Engineering a nanobody against a nucleotidyltransferase substrate binding protein

A glutamate stood out on the helical face of the target, a nucleotidyltransferase substrate binding protein from Pseudomonadota, where it met both an arginine and a threonine of the starting nanobody. All structures and outcomes described here were computed by building and assessing models of the interface, and none was measured.

Target sequence: MSLNFDPMARCIHTLEESLSHLDRCDSSEILHEVFRNAVIKGFELTLEISGKALRKSLQEYTGNPGAVNKLVFKDLFRHAARHEIMTIEEVERWFAYRDSRNDTAHDYGEQFATEVMGMIRTFVKDARHLHRVLEERHGASPKA

Starting nanobody (VHH, 112 residues): EVQLVESGGGLVQAGGSLRLSCVASGITISNRRMAWYRQPPGNERDWVATISDSGTMYADSVKGRFTVSRDNAKNTLYLQMNSLEPEDTATYYCWDRRTKIWGQGTLVTVSS

Modelled complex:
């Protein structure tokens, strides 16, 4: 049975498009803030969908899918390393991505936004790599 | 009271290296999410690097050249900066996410 990772691919593509628009905006324009917010939201959505995609993949490797259903986000990525889906270095980056999101939004909002913007290109590469690995291991033939 | 004190800045030629220190008091830095930021002259403060229990993260502009680390016994955060470029000229600040306290900064000037 093949798994469908198109929702993850669409999140990554939408994030990339938002970043492309931001790169073309003059920083003095109101649209710059709009696209920056879109990039930040795209980061959060892609992070969430990546965890869901990884969970679906791990359920195919184990004889106990129920145990995988109970794993929290970081445990999913620890299991990914054990199954050689990603390297330990990649897992550490995914932990850092998760931790960057997990705080109150009030006064830290600008620091969070600045951090996301500073690391977003590495995040996109990591998400694309994860998507590629999941497709190679579980994806259906790409054509109907 | 919580205090963060940066040191190690100075004048260095392009291609050179510097190691910045941030000594913390009033908090224990182990297992905390802490970061380095920098403010180039006339510009906004930019994120440089973060260290947490989960590992380290670097801005794309410094990745491969800078390394953040900490010595829990000395309660000190470090930023090792290699292959410095004139664009790295800035005042560097350490920051603690939990308390939202900034250090006073240390100036790094990279001459061409």
């Amino acid at each position: 049975m093949s798994l469908n990772f198109d929702p993850m691919a669409r999140c990554i593509h939408t994030l990339e498009e938002s970043l492309s628009h931001l790169d073309r905006c003059d920083s003095s324009e109101i649209l710059h803030e709009v696209f920056r917010n879109a990039v930040i939201k795209g980061f959060e959505l892609t992070l969430e969908i990546s965890g869901k995609a990884l969970r679906k993949s791990l359920q195919e490797y184990t004889g106990n899918p129920g145990a995988v259903n109970k794993l929290v986000f970081k445990d999913l990525f620890r299991h990914a390393a054990r199954h050689e889906i990603m390297t330990i270095e990649e897992v550490e980056r995914w932990f850092a991505y998760r931790d960057s999101r997990n705080d109150t939004a009030h006064d830290y909002g600008e620091q969070f936004a600045t951090e996301v913007m500073g690391m977003i290109r590495t995040f996109v590469k990591d998400a694309r790599h994860l998507h590629r690995v999941l497709e190679e291991r579980h994806g259906a033939s790409p054509k109907a | 009271e919580v205090q963060l004190v940066e040191s190690g800045g100075g004048l260095v030629q392009a291609g050179g290296s510097l190691r910045l220190s941030c000594v913390a008091s009033g908090i224990t830095i182990s297992n905390r999410r802490m970061a380095w930021y920098r403010q180039p002259p006339g510009n906004e403060r930019d994120w440089v690097a973060t260290i947490s229990d989960s590992g380290t993260m670097y801005a794309d502009s410094v990745k491969g050249r800078f390394t953040v680390s900490r010595d829990n016994a000395k309660n000190t955060l470090y930023l090792q900066m290699n292959s410095l470029e004139p664009e790295d000229t800035a005042t560097y600040y350490c920051w603690d996410r939990r308390t939202k306290i900034w250090g006073q900064g240390t100036l790094v000037t990279v001459s061409s």

With each chain numbered sequentially, rather than by an antibody scheme, that glutamate was E115. It formed a salt bridge with binder R33 and a hydrogen bond with binder T50. In CDR2, S54 hydrogen-bonded to target K74 and D99, and M57 lay against target R93, A96, Y97 and M119. Framework W47 covered target T114, E115, G118 and M119. Each round mutated the best design so far, called the reference, and was judged against it.

1. K100→Y, in CDR3, was predicted to destabilize binding. The lysine had only grazed target D107 and Y108, yet the tyrosine variant could not be placed on the target with confidence. A bulky ring may have been hard to accommodate, although such faint contacts did not establish a cause.

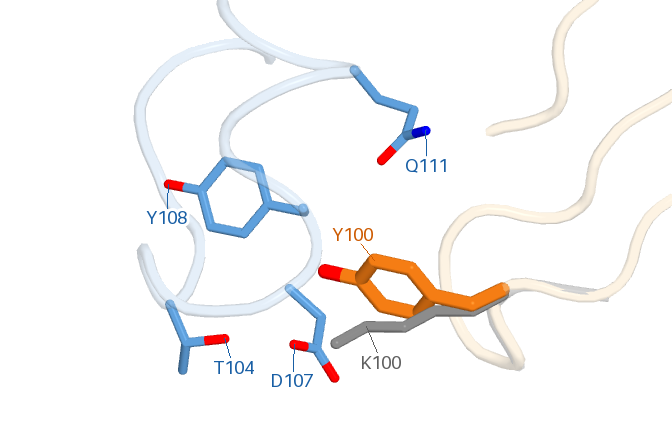
K100→Y overlaid on the earlier pose, with the old side chain gray, the new one orange, and target T104, D107, Y108 and Q111 blue. Throughout, dashed lines are the polar contacts of just the one model drawn; a bond that most other predictions lack is treated as absent in the text.

2. S52→T/T56→R/K100→N made for a better predicted binder, which became the reference. In CDR2, T52 hydrogen-bonded to target D99, which serine had merely brushed. R56 formed a salt bridge and a backbone-to-backbone hydrogen bond with target E92, where threonine had lacked a steady partner. In CDR3, N100 rested against target Y108. Elsewhere, binder D53 gained a salt bridge to target K74, and binder S54 lost its bond to target D99. No single mutation could be credited from this round.

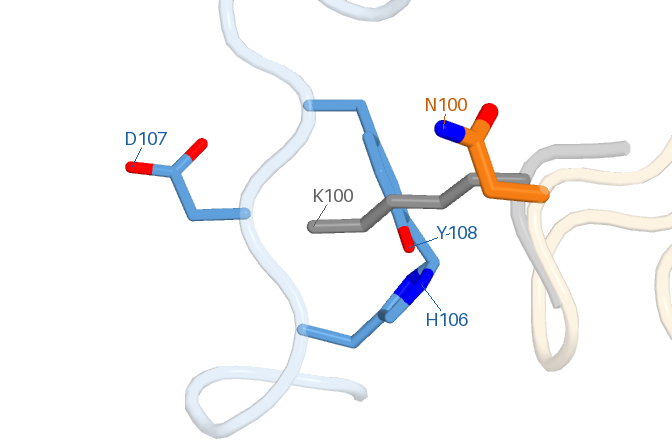
K100→N with target H106, D107 and Y108.

3. Engineered into the reference, the CDR2 mutation Y58→S tightened predicted binding and was kept. Tyrosine had lightly touched target G118 and M119, and serine retained only a glancing contact with M119. The salt bridge from binder D53 to target K74 disappeared. These contacts did not explain the gain.

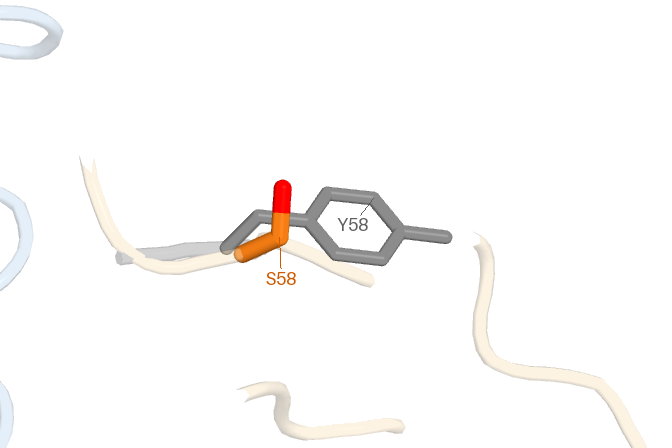
Y58→S, with no target residue close enough to be drawn.

4. R33→N, in CDR1, appeared beneficial to modelled binding and was carried forward. Arginine had contacted target S100 and the D99 backbone while pairing with E115, whereas asparagine hydrogen-bonded to target D103. Binder R97 took over the salt bridge to E115, suggesting that a shorter residue at 33 gave the CDR3 arginine access to the glutamate.

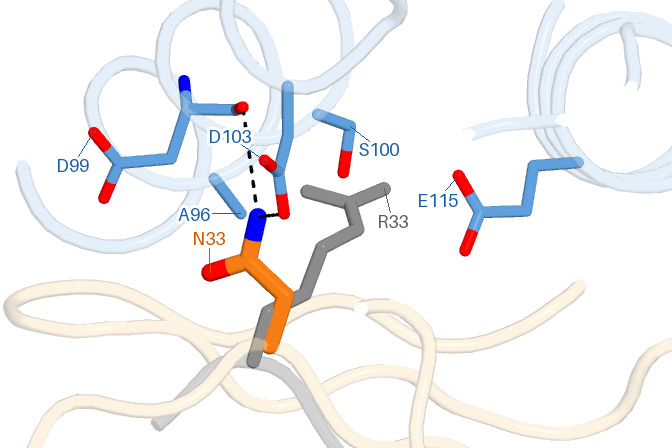
R33→N with target A96, D99, S100, D103 and E115.

5. Introducing R56→A/S58→W/R97→N into CDR2 and CDR3 greatly decreased predicted affinity, and no reliable binding arrangement emerged. The variant gave up the salt bridges from R56 to target E92 and from R97 to target D107 and E115, while adding a large ring near target M119. Losing both positive charges was a plausible cause, but the three effects could not be separated.

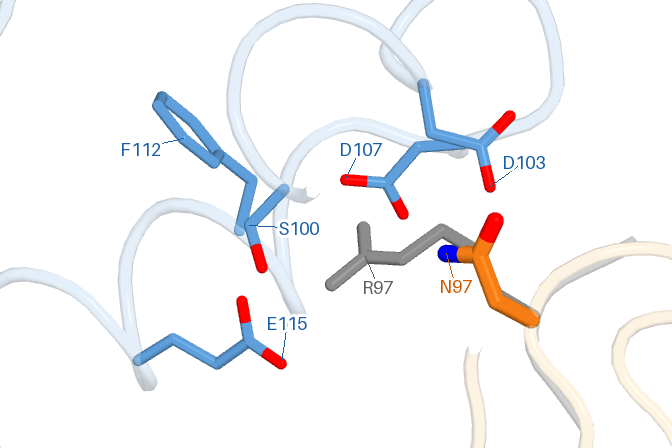
R97→N overlaid on the earlier pose, with target S100, D103, D107, F112 and E115.

6. For T50→K, in CDR2, the computed verdict was destabilizing for binding. Threonine had hydrogen-bonded to target E115. Lysine formed a salt bridge there and also bonded to target S100 and the A96 backbone. However, binder R97 lost its bridge to E115, and binder T52 and M57 lost their packing against A96. The new salt bridge apparently displaced interactions worth more than it supplied.

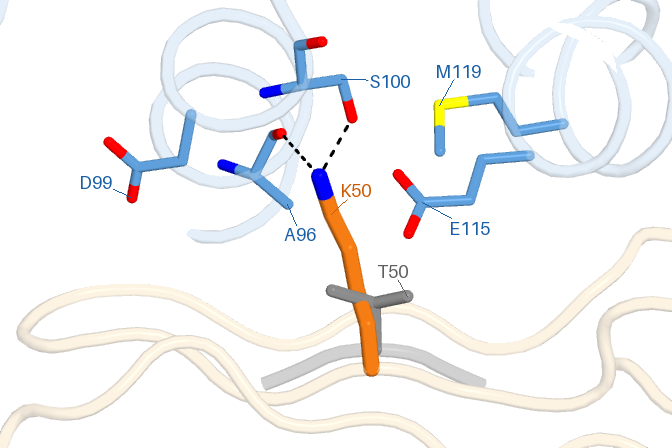
T50→K with target A96, D99, S100, E115 and M119.

7. R56→T made for a far worse predicted binder. Restoring the original CDR2 threonine removed both the salt bridge and the backbone hydrogen bond to target E92, leaving a faint contact with target A96. This reversal isolated one mutation from round 2 and suggested that the long, charged side chain also held the loop backbone in place.

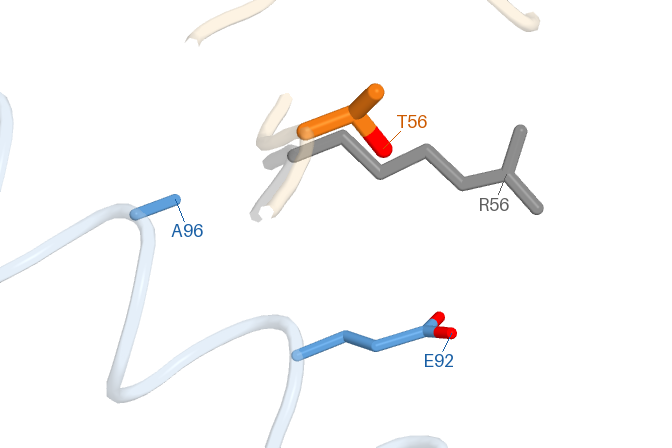
R56→T with target E92 and A96.

8. Built into CDR2, M57→V tightened modelled binding and gave a new reference. Methionine had lain against target A96, Y97 and M119. Valine kept the latter two and added target R93 and T122. The binder shifted, with N33 now hydrogen-bonding to target E115 and Y37 to the backbone of target T114, although framework Y37 and W47 each lost some packing. The compact, branched side chain probably allowed a better seating.

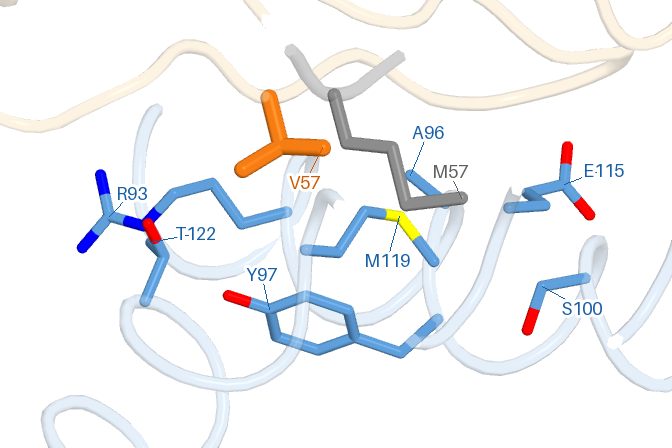
M57→V with target R93, A96, Y97, M119 and T122 among the residues drawn.

9. R97→L, in CDR3, appeared severely detrimental to predicted binding. Arginine had bridged target D107 and E115, bonded to the backbone of target S100, and lain against target Q111 and F112. With leucine, the binder found no dependable placement. A purely hydrophobic side chain presumably could not satisfy the two carboxylates.

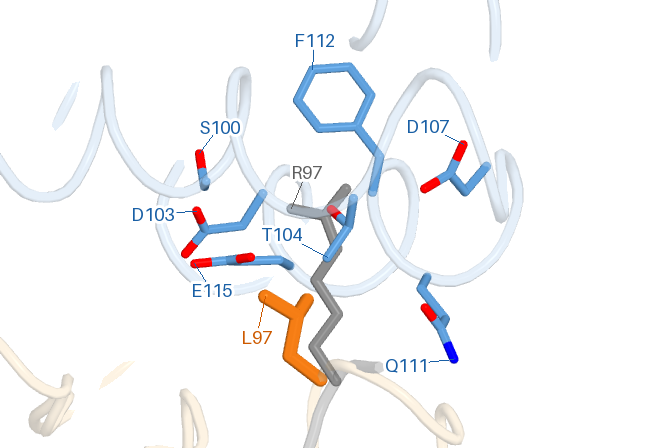
R97→L with nearby target residues, including S100, D107, Q111, F112 and E115.

10. Introducing N100→T into CDR3 left predicted affinity about the same, and the reference was retained. Threonine leaned on target Q111 as asparagine had, although binder W95 lost its contact with that residue. The position seemed to tolerate another small polar side chain.

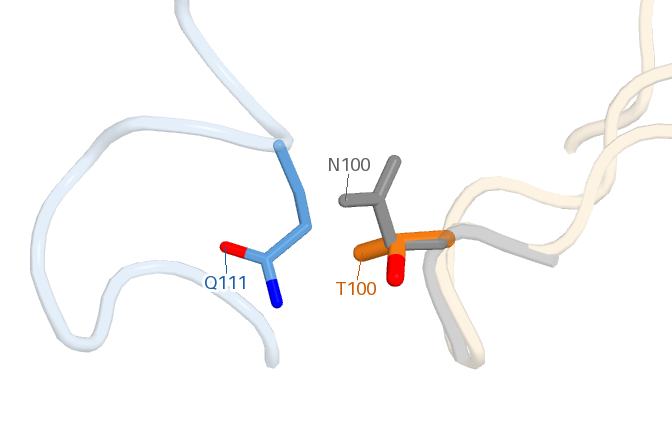
N100→T with target Q111.

11. S54→F, in CDR2, was computed to destabilize binding. Serine had hydrogen-bonded to target K74, touched target F95 and made a backbone hydrogen bond with target D99. Phenylalanine kept only the F95 contact, and the binder moved, separating its N33 from target E115. Contact between aromatic rings apparently did not repay the lost polar bonds.

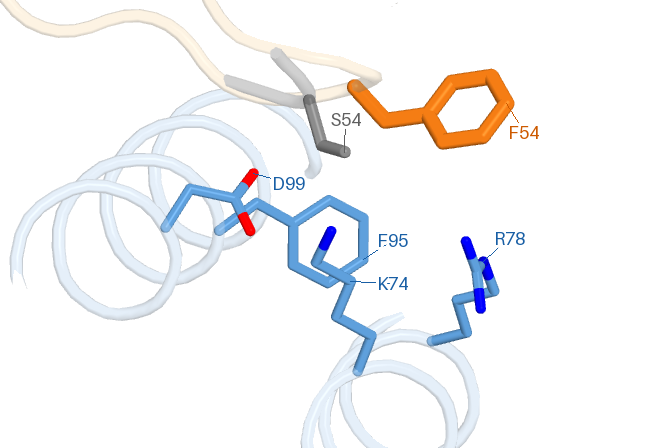
S54→F with target K74, R78, F95 and D99.

12. N33→T, in CDR1, made for a worse binder in the models. Asparagine had hydrogen-bonded to target E115 and the D99 backbone, whereas threonine held no consistent contact. As the pose changed, binder D53 and S54 also lost their backbone bonds with D99. Threonine, though polar, probably lacked the reach of the amide.

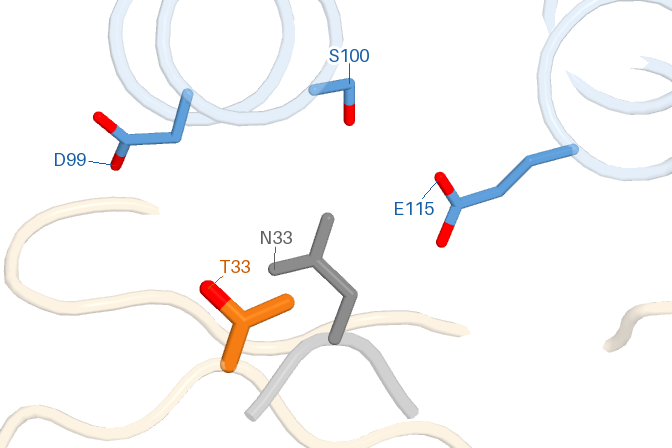
N33→T with target D99, S100 and E115.

13. Engineered together into CDR2, T52→N/G55→A/R56→P greatly loosened predicted binding. Position 52 lost its hydrogen bond to target D99 and its packing against target A96. A55 pressed against target E92, but proline, which has neither a charge nor a backbone NH, lost both of arginine's links to that residue. The binder shifted, and any of the three mutations could have contributed.

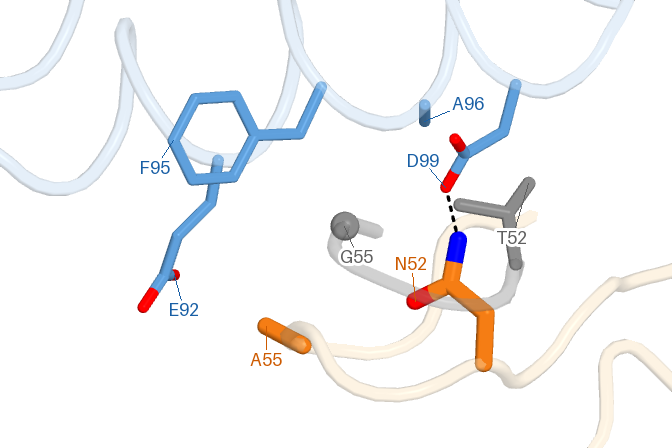
T52→N/G55→A with target E92, F95, A96 and D99.

14. R97→Y, in CDR3, appeared detrimental to computed binding. Tyrosine touched target D103 and hydrogen-bonded to target E115, but the salt bridges to D107 and E115 were gone and the pose changed. The penalty was milder than with leucine, suggesting that a hydroxyl could replace part of arginine's polar role, though not its charge.

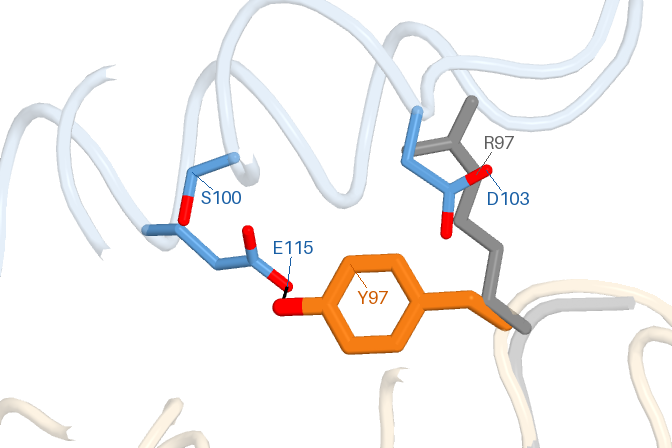
R97→Y, with the old binder overlaid on the new pose, beside target S100, D103 and E115.

15. Introducing G55→D into CDR2 sharply decreased predicted affinity. Glycine had skimmed target E92, F95, A96 and D99, and the aspartate variant could not be positioned reliably. A carboxylate near two acidic residues would probably be repelled, and any side chain might crowd the site or strain the loop.

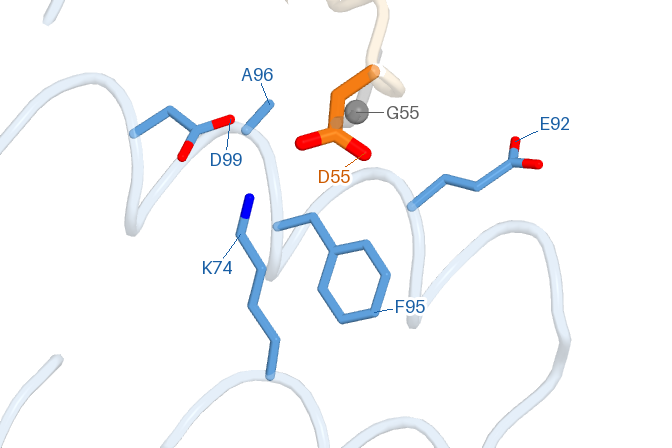
G55→D with target K74, E92, F95, A96 and D99.

16. The predicted verdict on N33→F, in CDR1, was destabilizing for binding. The ring spread across target D99, S100, E115 and M119, but could not make asparagine's hydrogen bonds to E115 and the D99 backbone. Covering polar groups without bonding to them probably cost more than the broader contact returned.

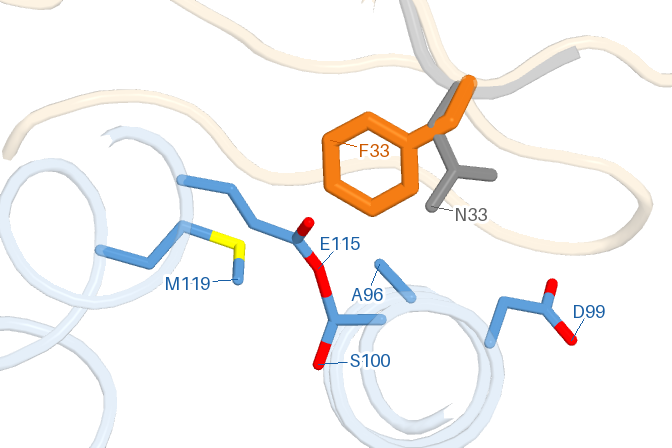
N33→F with target A96, D99, S100, E115 and M119.

17. S54→G/G55→A/R98→K made for a much worse predicted binder. In CDR2, position 54 lost its bonds to target K74 and D99, while A55 pressed on target F95 and A96. In CDR3, position 98 traded a marginal contact with target Q111 for one with target Y108. The pose shifted, breaking the bond from binder N33 to target E115. The CDR2 changes seemed the likelier cause, but neither was tested alone.

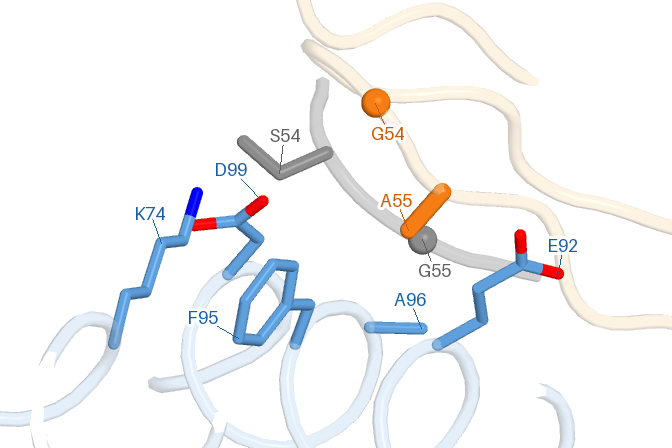
S54→G/G55→A with target K74, E92, F95, A96 and D99.

18. Engineered into CDR3, N100→D roughly preserved predicted binding, and the reference stayed as it was. Aspartate rested against target Q111 just as asparagine had. Tolerance of a negative charge suggested that this position lay outside the acidic heart of the site.

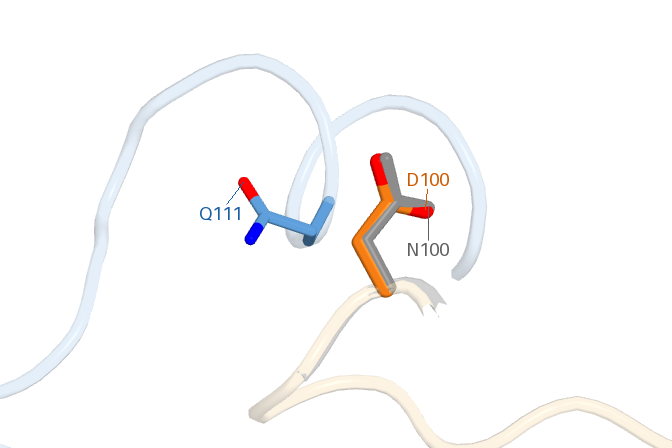
N100→D with target Q111.

The best design overall was the reference established in round 8. It carried R33→N/S52→T/T56→R/M57→V/Y58→S/K100→N and was predicted to bind far better than the starting nanobody, through a confidently modelled interface.

Final sequence: EVQLVESGGGLVQAGGSLRLSCVASGITISNRNMAWYRQPPGNERDWVATITDSGRVSADSVKGRFTVSRDNAKNTLYLQMNSLEPEDTATYYCWDRRTNIWGQGTLVTVSS

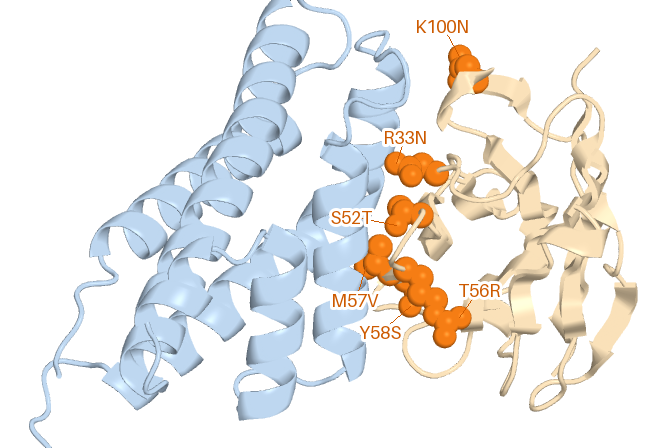
The whole final complex, with the target pale blue, the binder pale orange, and side chains that differ from the start as orange spheres.

Against this largely acidic surface, the predictions favored two well-placed arginines: binder R56 facing target E92, and binder R97 between target D107 and E115. Placement seemed to matter more than total charge, since arginine at 33 and lysine at 50 both appeared to compete with R97 for the glutamate. Asparagine was the best residue tried at 33, where it finally linked target E115 to the D99 backbone.

In CDR2, the models favored serine at 54 for bonding to target K74, glycine at 55, and a compact valine at 57 against target R93, Y97, M119 and T122. Threonine at 52 bonded to target D99 but was never tested alone, and serine was preferred to tyrosine at 58 for unclear reasons. Binder Y37, W47 and W95 contacted the helix bearing E115, and binder D60 paired with target K125, but none was varied. Position 100 accepted asparagine, threonine or aspartate about equally.

The predictions argued against removing either key arginine, placing an acid at 55, or introducing aromatic rings at 33, 54, 97 or 100. They favored side chains that kept the existing hydrogen bonds and salt bridges intact over those that merely covered more of the target.